# Designing a minibinder for RNA 2',3'-cyclic phosphodiesterase

The binder covers a surface of strands and loops on RNA 2',3'-cyclic phosphodiesterase from Neisseriaceae, where arginines and a lysine lie among exposed nonpolar side chains. Its first two helices make most of the contact. All structures and binding effects here come from calculation, not experiment.

Target sequence: MSAAPAYRLFFAAWPDDACRHWLDQQVERLHDACRGRQVPPRQLHLTLAFVGEVDPARLSDVYAVGERVAAGAEACQLRLSRLAVWPNGIGCALPARVPGRLARLARALNGALADAGLPHEARAFKPHLTLLRKAQADEAGVPHPDAPALFAVDHLSLVVSRLTRSGPIYQELRRWPLPAPAPTPPA

Starting binder, 65 residues: MKSFQEFYEELEDIIVENWDELKKRLKKSGFPGDPDEFIQKMFSKMMQKFFEKNYGKEKKKKKKK

Modelled complex:
């Protein structure tokens, strides 16, 4: 009997219906200009921390990371205002600015993964929502959205990815709510 | 520089693009198992070796500290 295969894991947040609809419009717009493989609407997400290949025996340790980090984090919003196609063929939606709460959440996830001796990303957090893969930039440039959208980061999701001949498929294993920010005292 | 996630996703795309050709080659060679399962395991093993190489270096740095 062969050992069970490793889990391919990442932490993410998912768009609400309004944001998903807006993102899917940007997928179509960007694809018309730059081609590539479109990400289906149900797969659109914001990766918060890439974990990688994890032995199934370590899954409970990944759950513990998610639970601990989520309990100490605060919900925030990400304003998506730009589209880009990167040299590696990733077409994506981008914020003009990274909220401090979001950067801290990503850092906390990677720090907790490292402390647990789990795989984790060492590079700086670069928030983006992948819309296309294998895209080519048009010489005419990348279209811009008519208006920005808000992506609510109010939960943390642990996701497993399985590669198929048609691309990756995703399954959420666990979801944690993020606490609302403390109210600002009255002036 | 590319992150681990970027390397991972690029390899995914390469394997997906070549999935049917890999499957054809496995069938032609007389491979007795399930070609789709083999391709998934091959990908997982390649990525495990990649992470072990980079993760092992990071573990060694942490041990020294």
């Amino acid at each position: 009997m062969s050992a069970a295969p490793a889990y391919r894991l990442f932490f993410a947040a998912w768009p609400d219906d309004a944001c998903r609809h807006w993102l899917d419009q940007q997928v179509e717009r960007l694809h018309d200009a730059c081609r590539g493989r479109q990400v289906p609407p149900r797969q659109l997400h914001l990766t918060l921390a890439f974990v990688g290949e994890v032995d199934p025996a370590r899954l409970s340790d990944v759950y513990a990371v998610g639970e601990r980090v989520a309990a100490g984090a605060e919900a925030c919003q990400l304003r998506l205002s730009r589209l880009a196609v990167w040299p590696n063929g990733i077409g994506c939606a981008l914020p003009a600015r990274v909220p401090g709460r979001l950067a801290r959440l990503a850092r906390a996830l990677n720090g907790a993964l490292a402390d647990a001796g789990l795989p984790h990303e060492a590079r700086a957090f670069k928030p983006h929502l992948t819309l296309l893969r294998k895209a080519q930039a048009d010489e005419a440039g990348v279209p811009h959205p008519d208006a920005p959208a808000l992506f609510a980061v109010d939960h943390l999701s642990l996701v497993v990815s399985r590669l198929t001949r048609s691309g990756p498929i995703y399954q959420e294993l666990r979801r944690w709510p993020l606490p609302a920010p403390a109210p600002t005292p009255p002036a | 520089m590319k992150s681990f996630q970027e390397f991972y996703e690029e390899l995914e795309d390469i394997i997906v693009e070549n999935w049917d050709e890999l499957k054809k080659r496995l069938k032609k060679s007389g491979f007795p198992g399930d070609p789709d399962e083999f391709i998934q395991k091959m990908f997982s093993k390649m990525m495990q070796k990649f992470f072990e190489k980079n993760y092992g270096k990071e573990k060694k740095k942490k041990k020294k500290k």

Each round mutates the incumbent, the best binder so far, and is compared with it.

## Round 1: E17L/D20A

Q: Would the E17L/D20A variant outcompete the incumbent for the target?

A: No, it is predicted to lose. On helix 1, E17 forms a salt bridge with target K134, and D20 with target R165. L17 only grazes K134, A20 makes no lasting contact, and binder K23 now sits near the like-charged R165. Removing acids from this basic patch probably explains the loss. The incumbent stays.

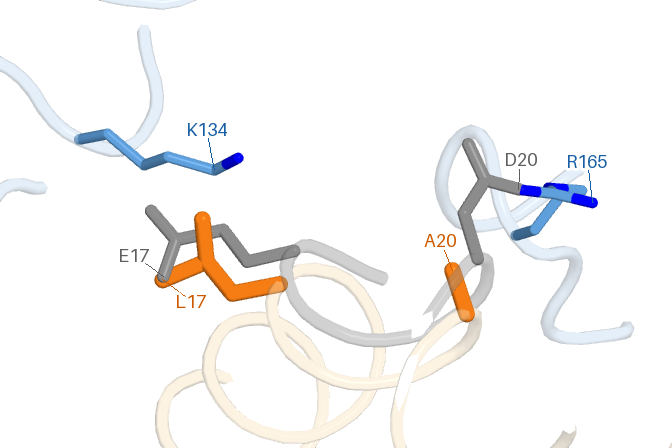
E17L/D20A beside target K134 and R165, with old side chains gray, new ones orange and target residues blue. Only one of the repeated predictions is pictured each time, with dashes for its possible hydrogen bonds; a bond that most other predictions lack is treated as absent in the text.

## Round 2: E9M/D20R

Q: If the incumbent acquires E9M/D20R, which way would binding move?

A: Downward, most likely. On helix 1, E9 rests against target R133, and M9 extends that contact to I90 and T130. But R20 gives up the bridge to target R165, which binder K23 again approaches. The lost charge pairing plausibly outweighs methionine's wider reach. Neither mutation is kept.

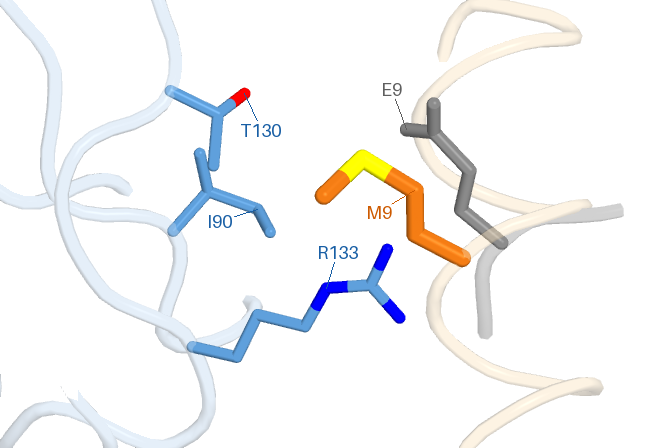
E9M with target I90, T130 and R133.

## Round 3: K2D/S44F

Q: Does the K2D/S44F variant gain or lose affinity relative to the incumbent?

A: It is predicted to lose a great deal, and cannot be placed reliably on the target. K2, in the opening loop, only brushes target R123, whereas S44 on helix 2 hydrogen-bonds to target E53. Phenylalanine cannot make that bond and may crowd the site, making it the likelier cause. Both are dropped.

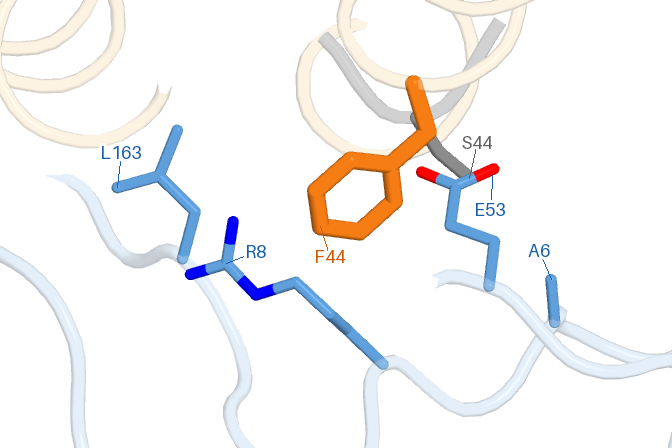
S44F with target A6, R8, E53 and L163.

## Round 4: W19F/K45A

Q: Does W19F/K45A disrupt the binder's association with the target?

A: Yes, the modelled association weakens. W19 on helix 1 lies across target L163, T164 and R165, and the smaller F19 no longer reaches L163. Position 45 on helix 2 stays out of contact. Reduced coverage at 19 is the probable cost, despite gains elsewhere such as a bond from binder Y8 to target S161. The incumbent stands.

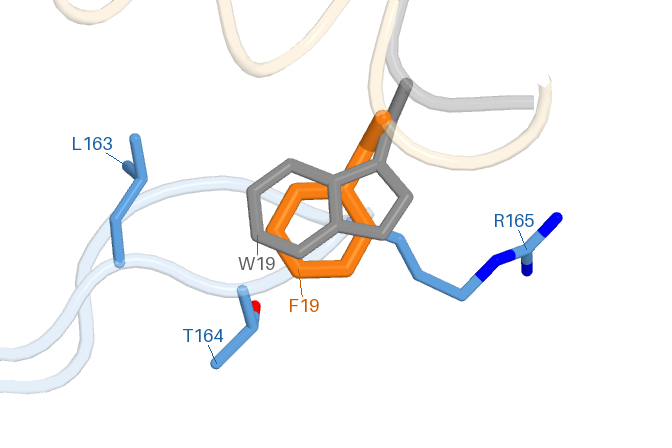
W19F with target L163, T164 and R165.

## Round 5: E6R/E12K

Q: Does E6R/E12K make this binder stickier to the target?

A: No, it is predicted to be far less sticky, with no dependable bound arrangement. On helix 1, E6 has no regular partner, while E12 bridges to target R133 and lies against L163 and P168. Reversing both charges near a basic surface may be too much, but their effects cannot be separated. The pair is discarded.

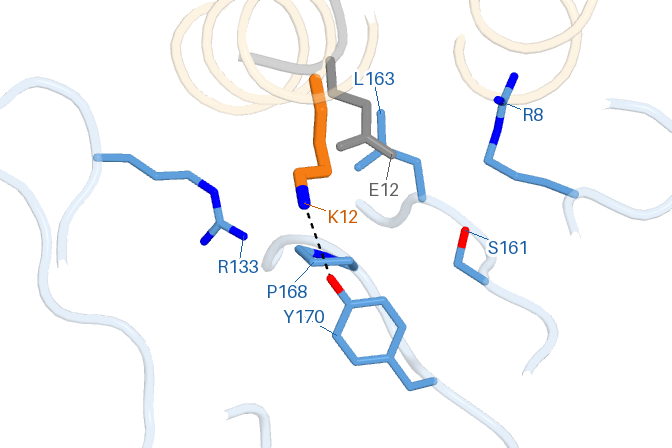
E12K with target residues including R133, L163 and P168.

## Round 6: Q40F/E58G

Q: Would the Q40F/E58G variant beat the incumbent to the target?

A: No, plausibly it would lose. Q40 on helix 2 hydrogen-bonds to target R162 and the backbone of L163. F40 leans on target P5 and R162 but makes neither bond, suggesting that this site prefers a polar group. On helix 3, E58 has no partner and G58 merely skims target H120. The incumbent remains.

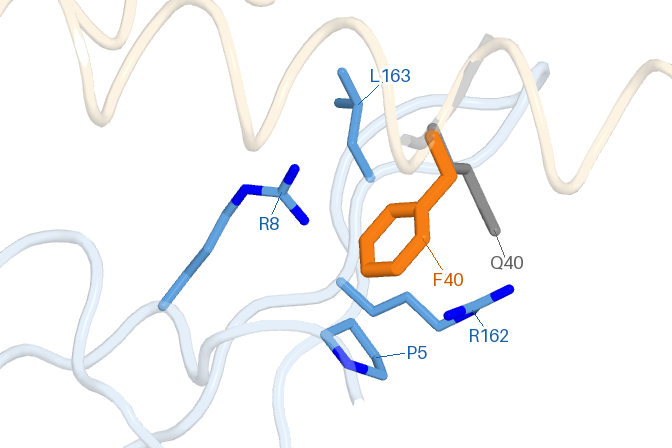
Q40F with target P5, R8, R162 and L163.

## Round 7: F4Y/E12R

Q: Suppose the incumbent acquires F4Y/E12R: where would binding go?

A: Upward, most likely. On helix 1, Y4 keeps the backbone hydrogen bond of F4 to target E121 and adds contact with F50 and G52. R12 trades the salt bridge with target R133 for a like-charge encounter, yet holds onto L163 and P168 and hydrogen-bonds to Y170. Binder Y8 and S44 also gain bonds to target S161 and R8, respectively.

These additions may outweigh the repulsion, and a positive charge at 12 is evidently tolerable in this combination. Both mutations enter the incumbent.

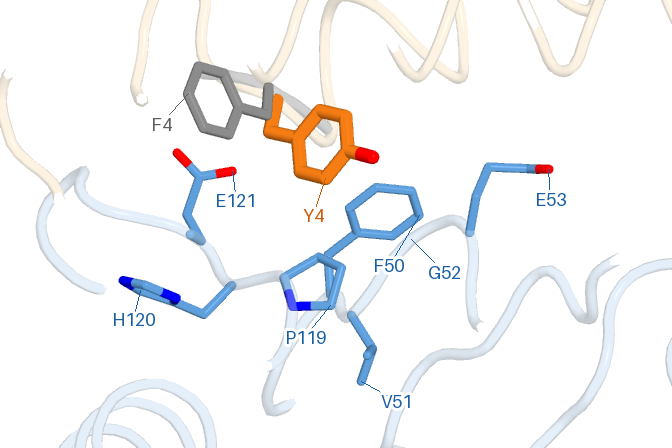
F4Y with target residues including F50, G52 and E121.

## Round 8: Q40N/F51Y

Q: Is affinity gained or lost when the incumbent takes on Q40N/F51Y?

A: The prediction is a gain. On helix 2, the shorter N40 retains glutamine's bond to the target L163 backbone, nestles against that residue and adds hydrogen bonding to target R8. Y51 keeps phenylalanine's contact with target P119, and its hydroxyl can now bond to the H120 backbone. Either may contribute, and both are carried forward.

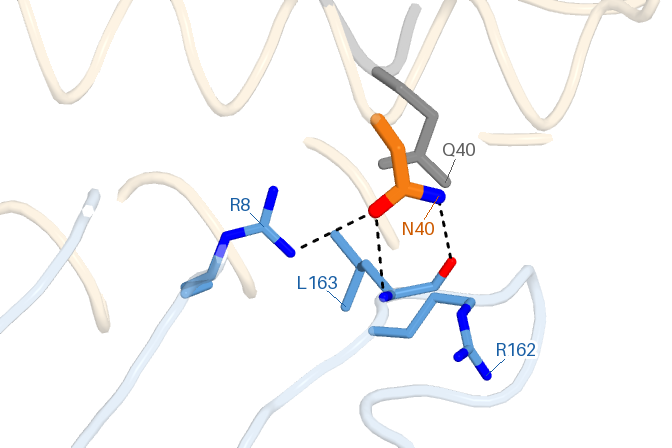
Q40N with target R8, R162 and L163.

## Round 9: Y8F/V16T

Q: Does Y8F/V16T disturb association with the target?

A: Yes, association is predicted to suffer. On helix 1, F8 still meets target R8 and F50 but lacks the hydroxyl that bonds to S161. V16 sits against target L163 and G167, whereas the more polar T16 only skims that loop. Either loss could be responsible. The incumbent is retained.

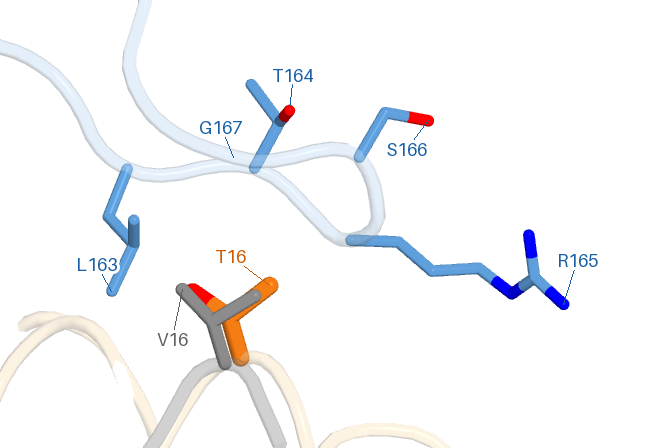
V16T with the target stretch from L163 to G167.

## Round 10: E6D/V16I

Q: Is the binder stickier with E6D/V16I?

A: No, it is modelled as about equally sticky. In the incumbent, E6 now bridges to target R123, and D6 does the same. I16 covers target L163 and G167 as valine does. Both helix 1 mutations conserve chemistry and partners, and neither is adopted.

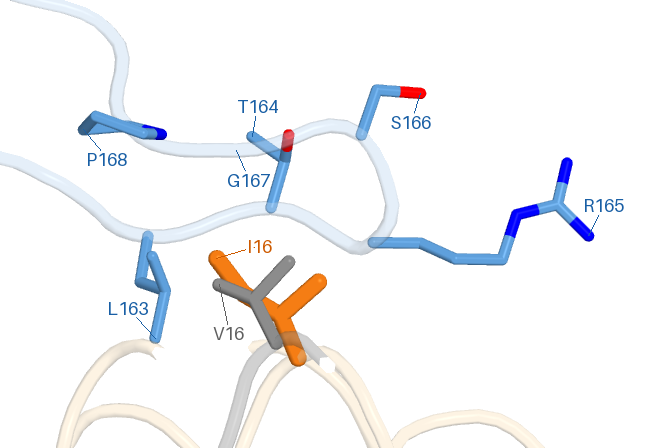
V16I with the target stretch from L163 to P168.

## Round 11: L26I/E37D

Q: Would the L26I/E37D variant outcompete the incumbent?

A: Yes, plausibly it would. Position 26 on helix 1 stays clear of the target. On helix 2, E37 has no stable partner, but the shorter D37 forms a salt bridge with target R162. Binder N40 also settles against R162, and Y4 gains contact with target P119 and a bond to the V51 backbone. The bridge is the most direct explanation, though an indirect effect of I26 is possible. Both are kept.

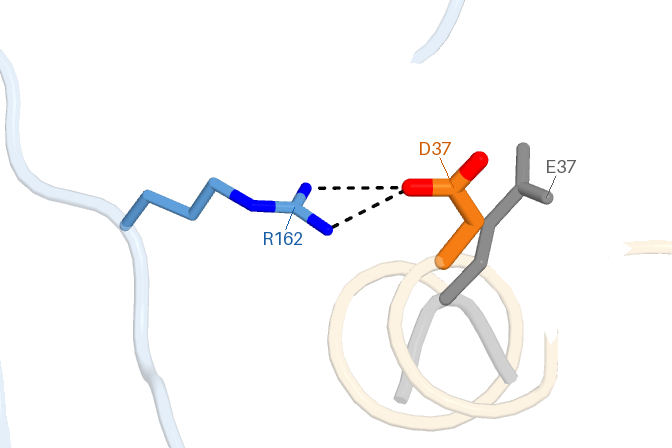
E37D with target R162.

## Round 12: Q5Y/V16H

Q: With Q5Y/V16H added to the incumbent, which direction would binding take?

A: Probably neither; the prediction stays flat. On helix 1, Y5 preserves the contact of Q5 with target F50 and its backbone bond to E121. H16 leaves target L163 but hydrogen-bonds to the backbone of R165 and G167. Polar gains seem to balance lost nonpolar contact, and the incumbent stays.

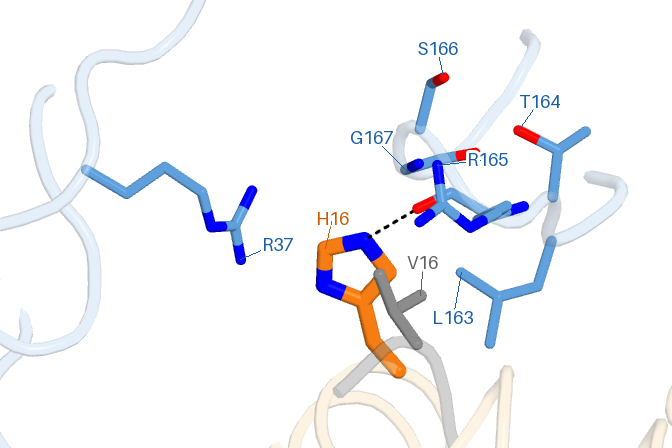
V16H with target R37 and the stretch from L163 to G167.

## Round 13: V16H/F43M

Q: Does V16H/F43M raise or lower affinity for the target?

A: Neither; predicted affinity is roughly conserved. H16 again trades target L163 for backbone bonds to R165 and G167, and also meets R37 and S166. On helix 2, M43 keeps the contact of F43 with target R8 but loses L163. Histidine's bonds may compensate here too. The incumbent is unchanged.

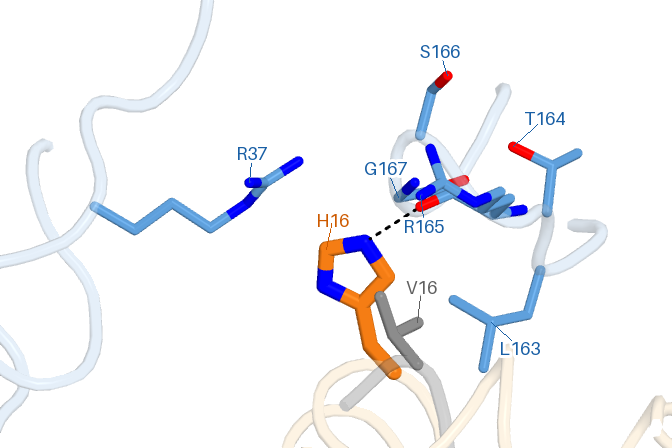
V16H with target residues including R37, R165, S166 and G167.

## Round 14: Q5Y/E9D

Q: Does Q5Y/E9D disrupt binding to the target?

A: No, the computed association is about the same. Y5 again reproduces glutamine's contacts. E9 now only grazes target I90, whereas D9 makes a salt bridge and a backbone hydrogen bond with R133. Binder Y4 slips off target G52, but the contacts do not clearly explain why the additions bring no benefit. Neither mutation is kept.

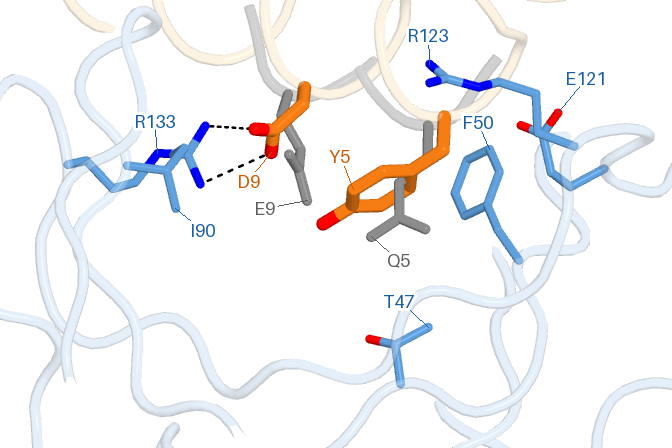
Q5Y/E9D with target residues including F50, I90, E121 and R133.

## Round 15: W19D/M47K

Q: Does W19D/M47K make the binder cling more tightly?

A: No, it is expected to be far less sticky, and its position on the target becomes uncertain. W19 covers target L163 through R165, and M47 on helix 2 rests against target E53. Although the new charges look complementary to R165 and E53, both replace large nonpolar side chains, which probably matter more. The pair is rejected.

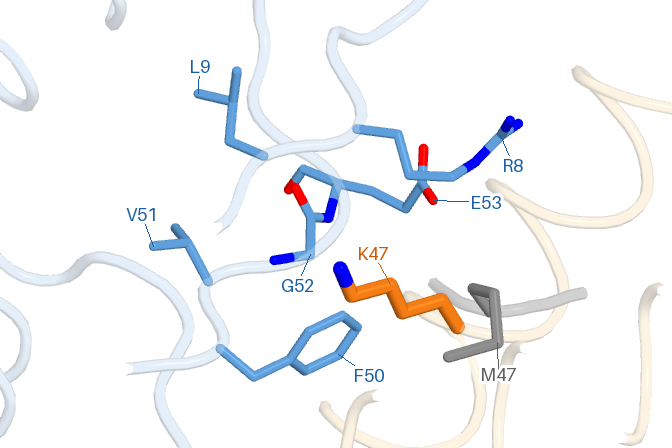
M47K, with the variant laid onto the earlier design's pose, near target R8, F50 and E53.

## Round 16: W19Q/S44Q

Q: Would the W19Q/S44Q variant win the target from the incumbent?

A: No, it is predicted to lose by a wide margin. Q19 replaces tryptophan's broad coverage with a bond to the target T164 backbone. S44 bonds to target R8 and E53, but the longer Q44 turns to A6 instead. Binder E6 also loses its bridge to target R123. The new bonds appear to be poor substitutes, and the incumbent stands.

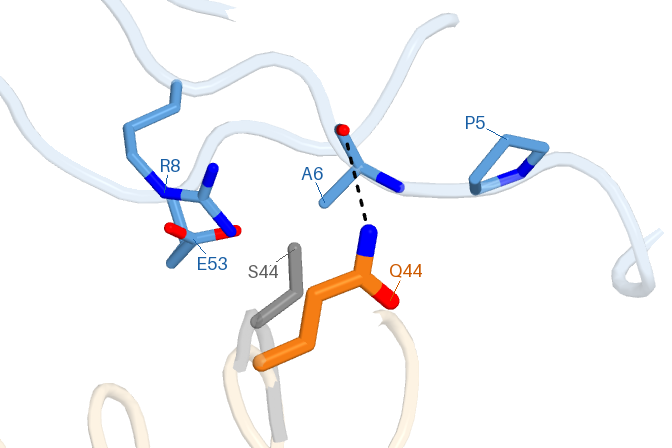
S44Q with target P5, A6, R8 and E53.

## Round 17: E17D/Y51N

Q: If the incumbent acquires E17D/Y51N, how would binding shift?

A: Downward, most likely. D17 keeps the salt bridge to target K134 and adds another to R37, though it lies less closely against K134. N51 loses both the ring contact with target P119 and the bond to the H120 backbone, making it the likelier cause. Neither is adopted.

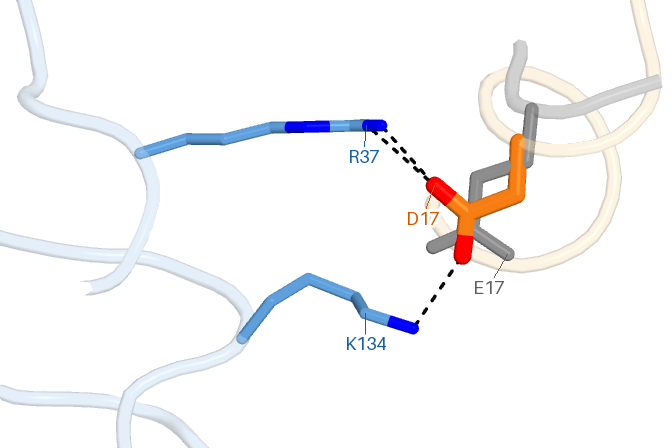
E17D with target R37 and K134.

## The final design

The best design comes from round 11 and carries F4Y/E12R/L26I/E37D/Q40N/F51Y. It is predicted to bind far better than the starting binder, with a confidently modelled interface.

Final sequence: MKSYQEFYEELRDIIVENWDELKKRIKKSGFPGDPDDFINKMFSKMMQKFYEKNYGKEKKKKKKK

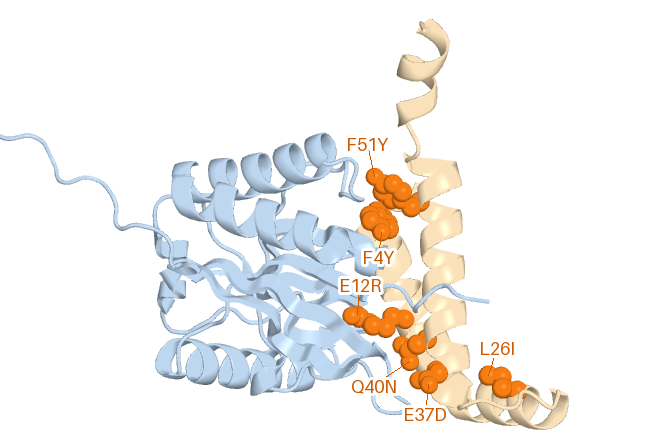
The final complex, with the target pale blue, the binder pale orange and side chains that differ from the start as orange spheres.

## What this target wants

Because the mutations come in pairs, preferences at single positions are inferences. The predictions favor aromatic side chains that cover surface and can also hydrogen-bond: binder Y4 by target F50 and V51, Y8 by R8 and S161, and Y51 by P119 and H120. They also favor a large W19 over target L163 through R165, and nonpolar M47 beside target E53.

Acids at binder positions 6, 13, 17, 20 and 37 suit target R123, R133, K134, R165 and R162, respectively. Charge matching is not the whole story, since binder R12 is accommodated against target L163 and P168 despite nearby R133. Near target R8, the predictions favor short polar side chains, N40 and S44. Binder position 16 accepts valine, isoleucine or histidine, and position 5 accepts glutamine or tyrosine.

The changes to avoid are those seen in variants with weaker predicted binding: shrinking W19, enlarging S44, removing the acid at 20, putting phenylalanine at 40, charging position 47 or stripping the ring from 51.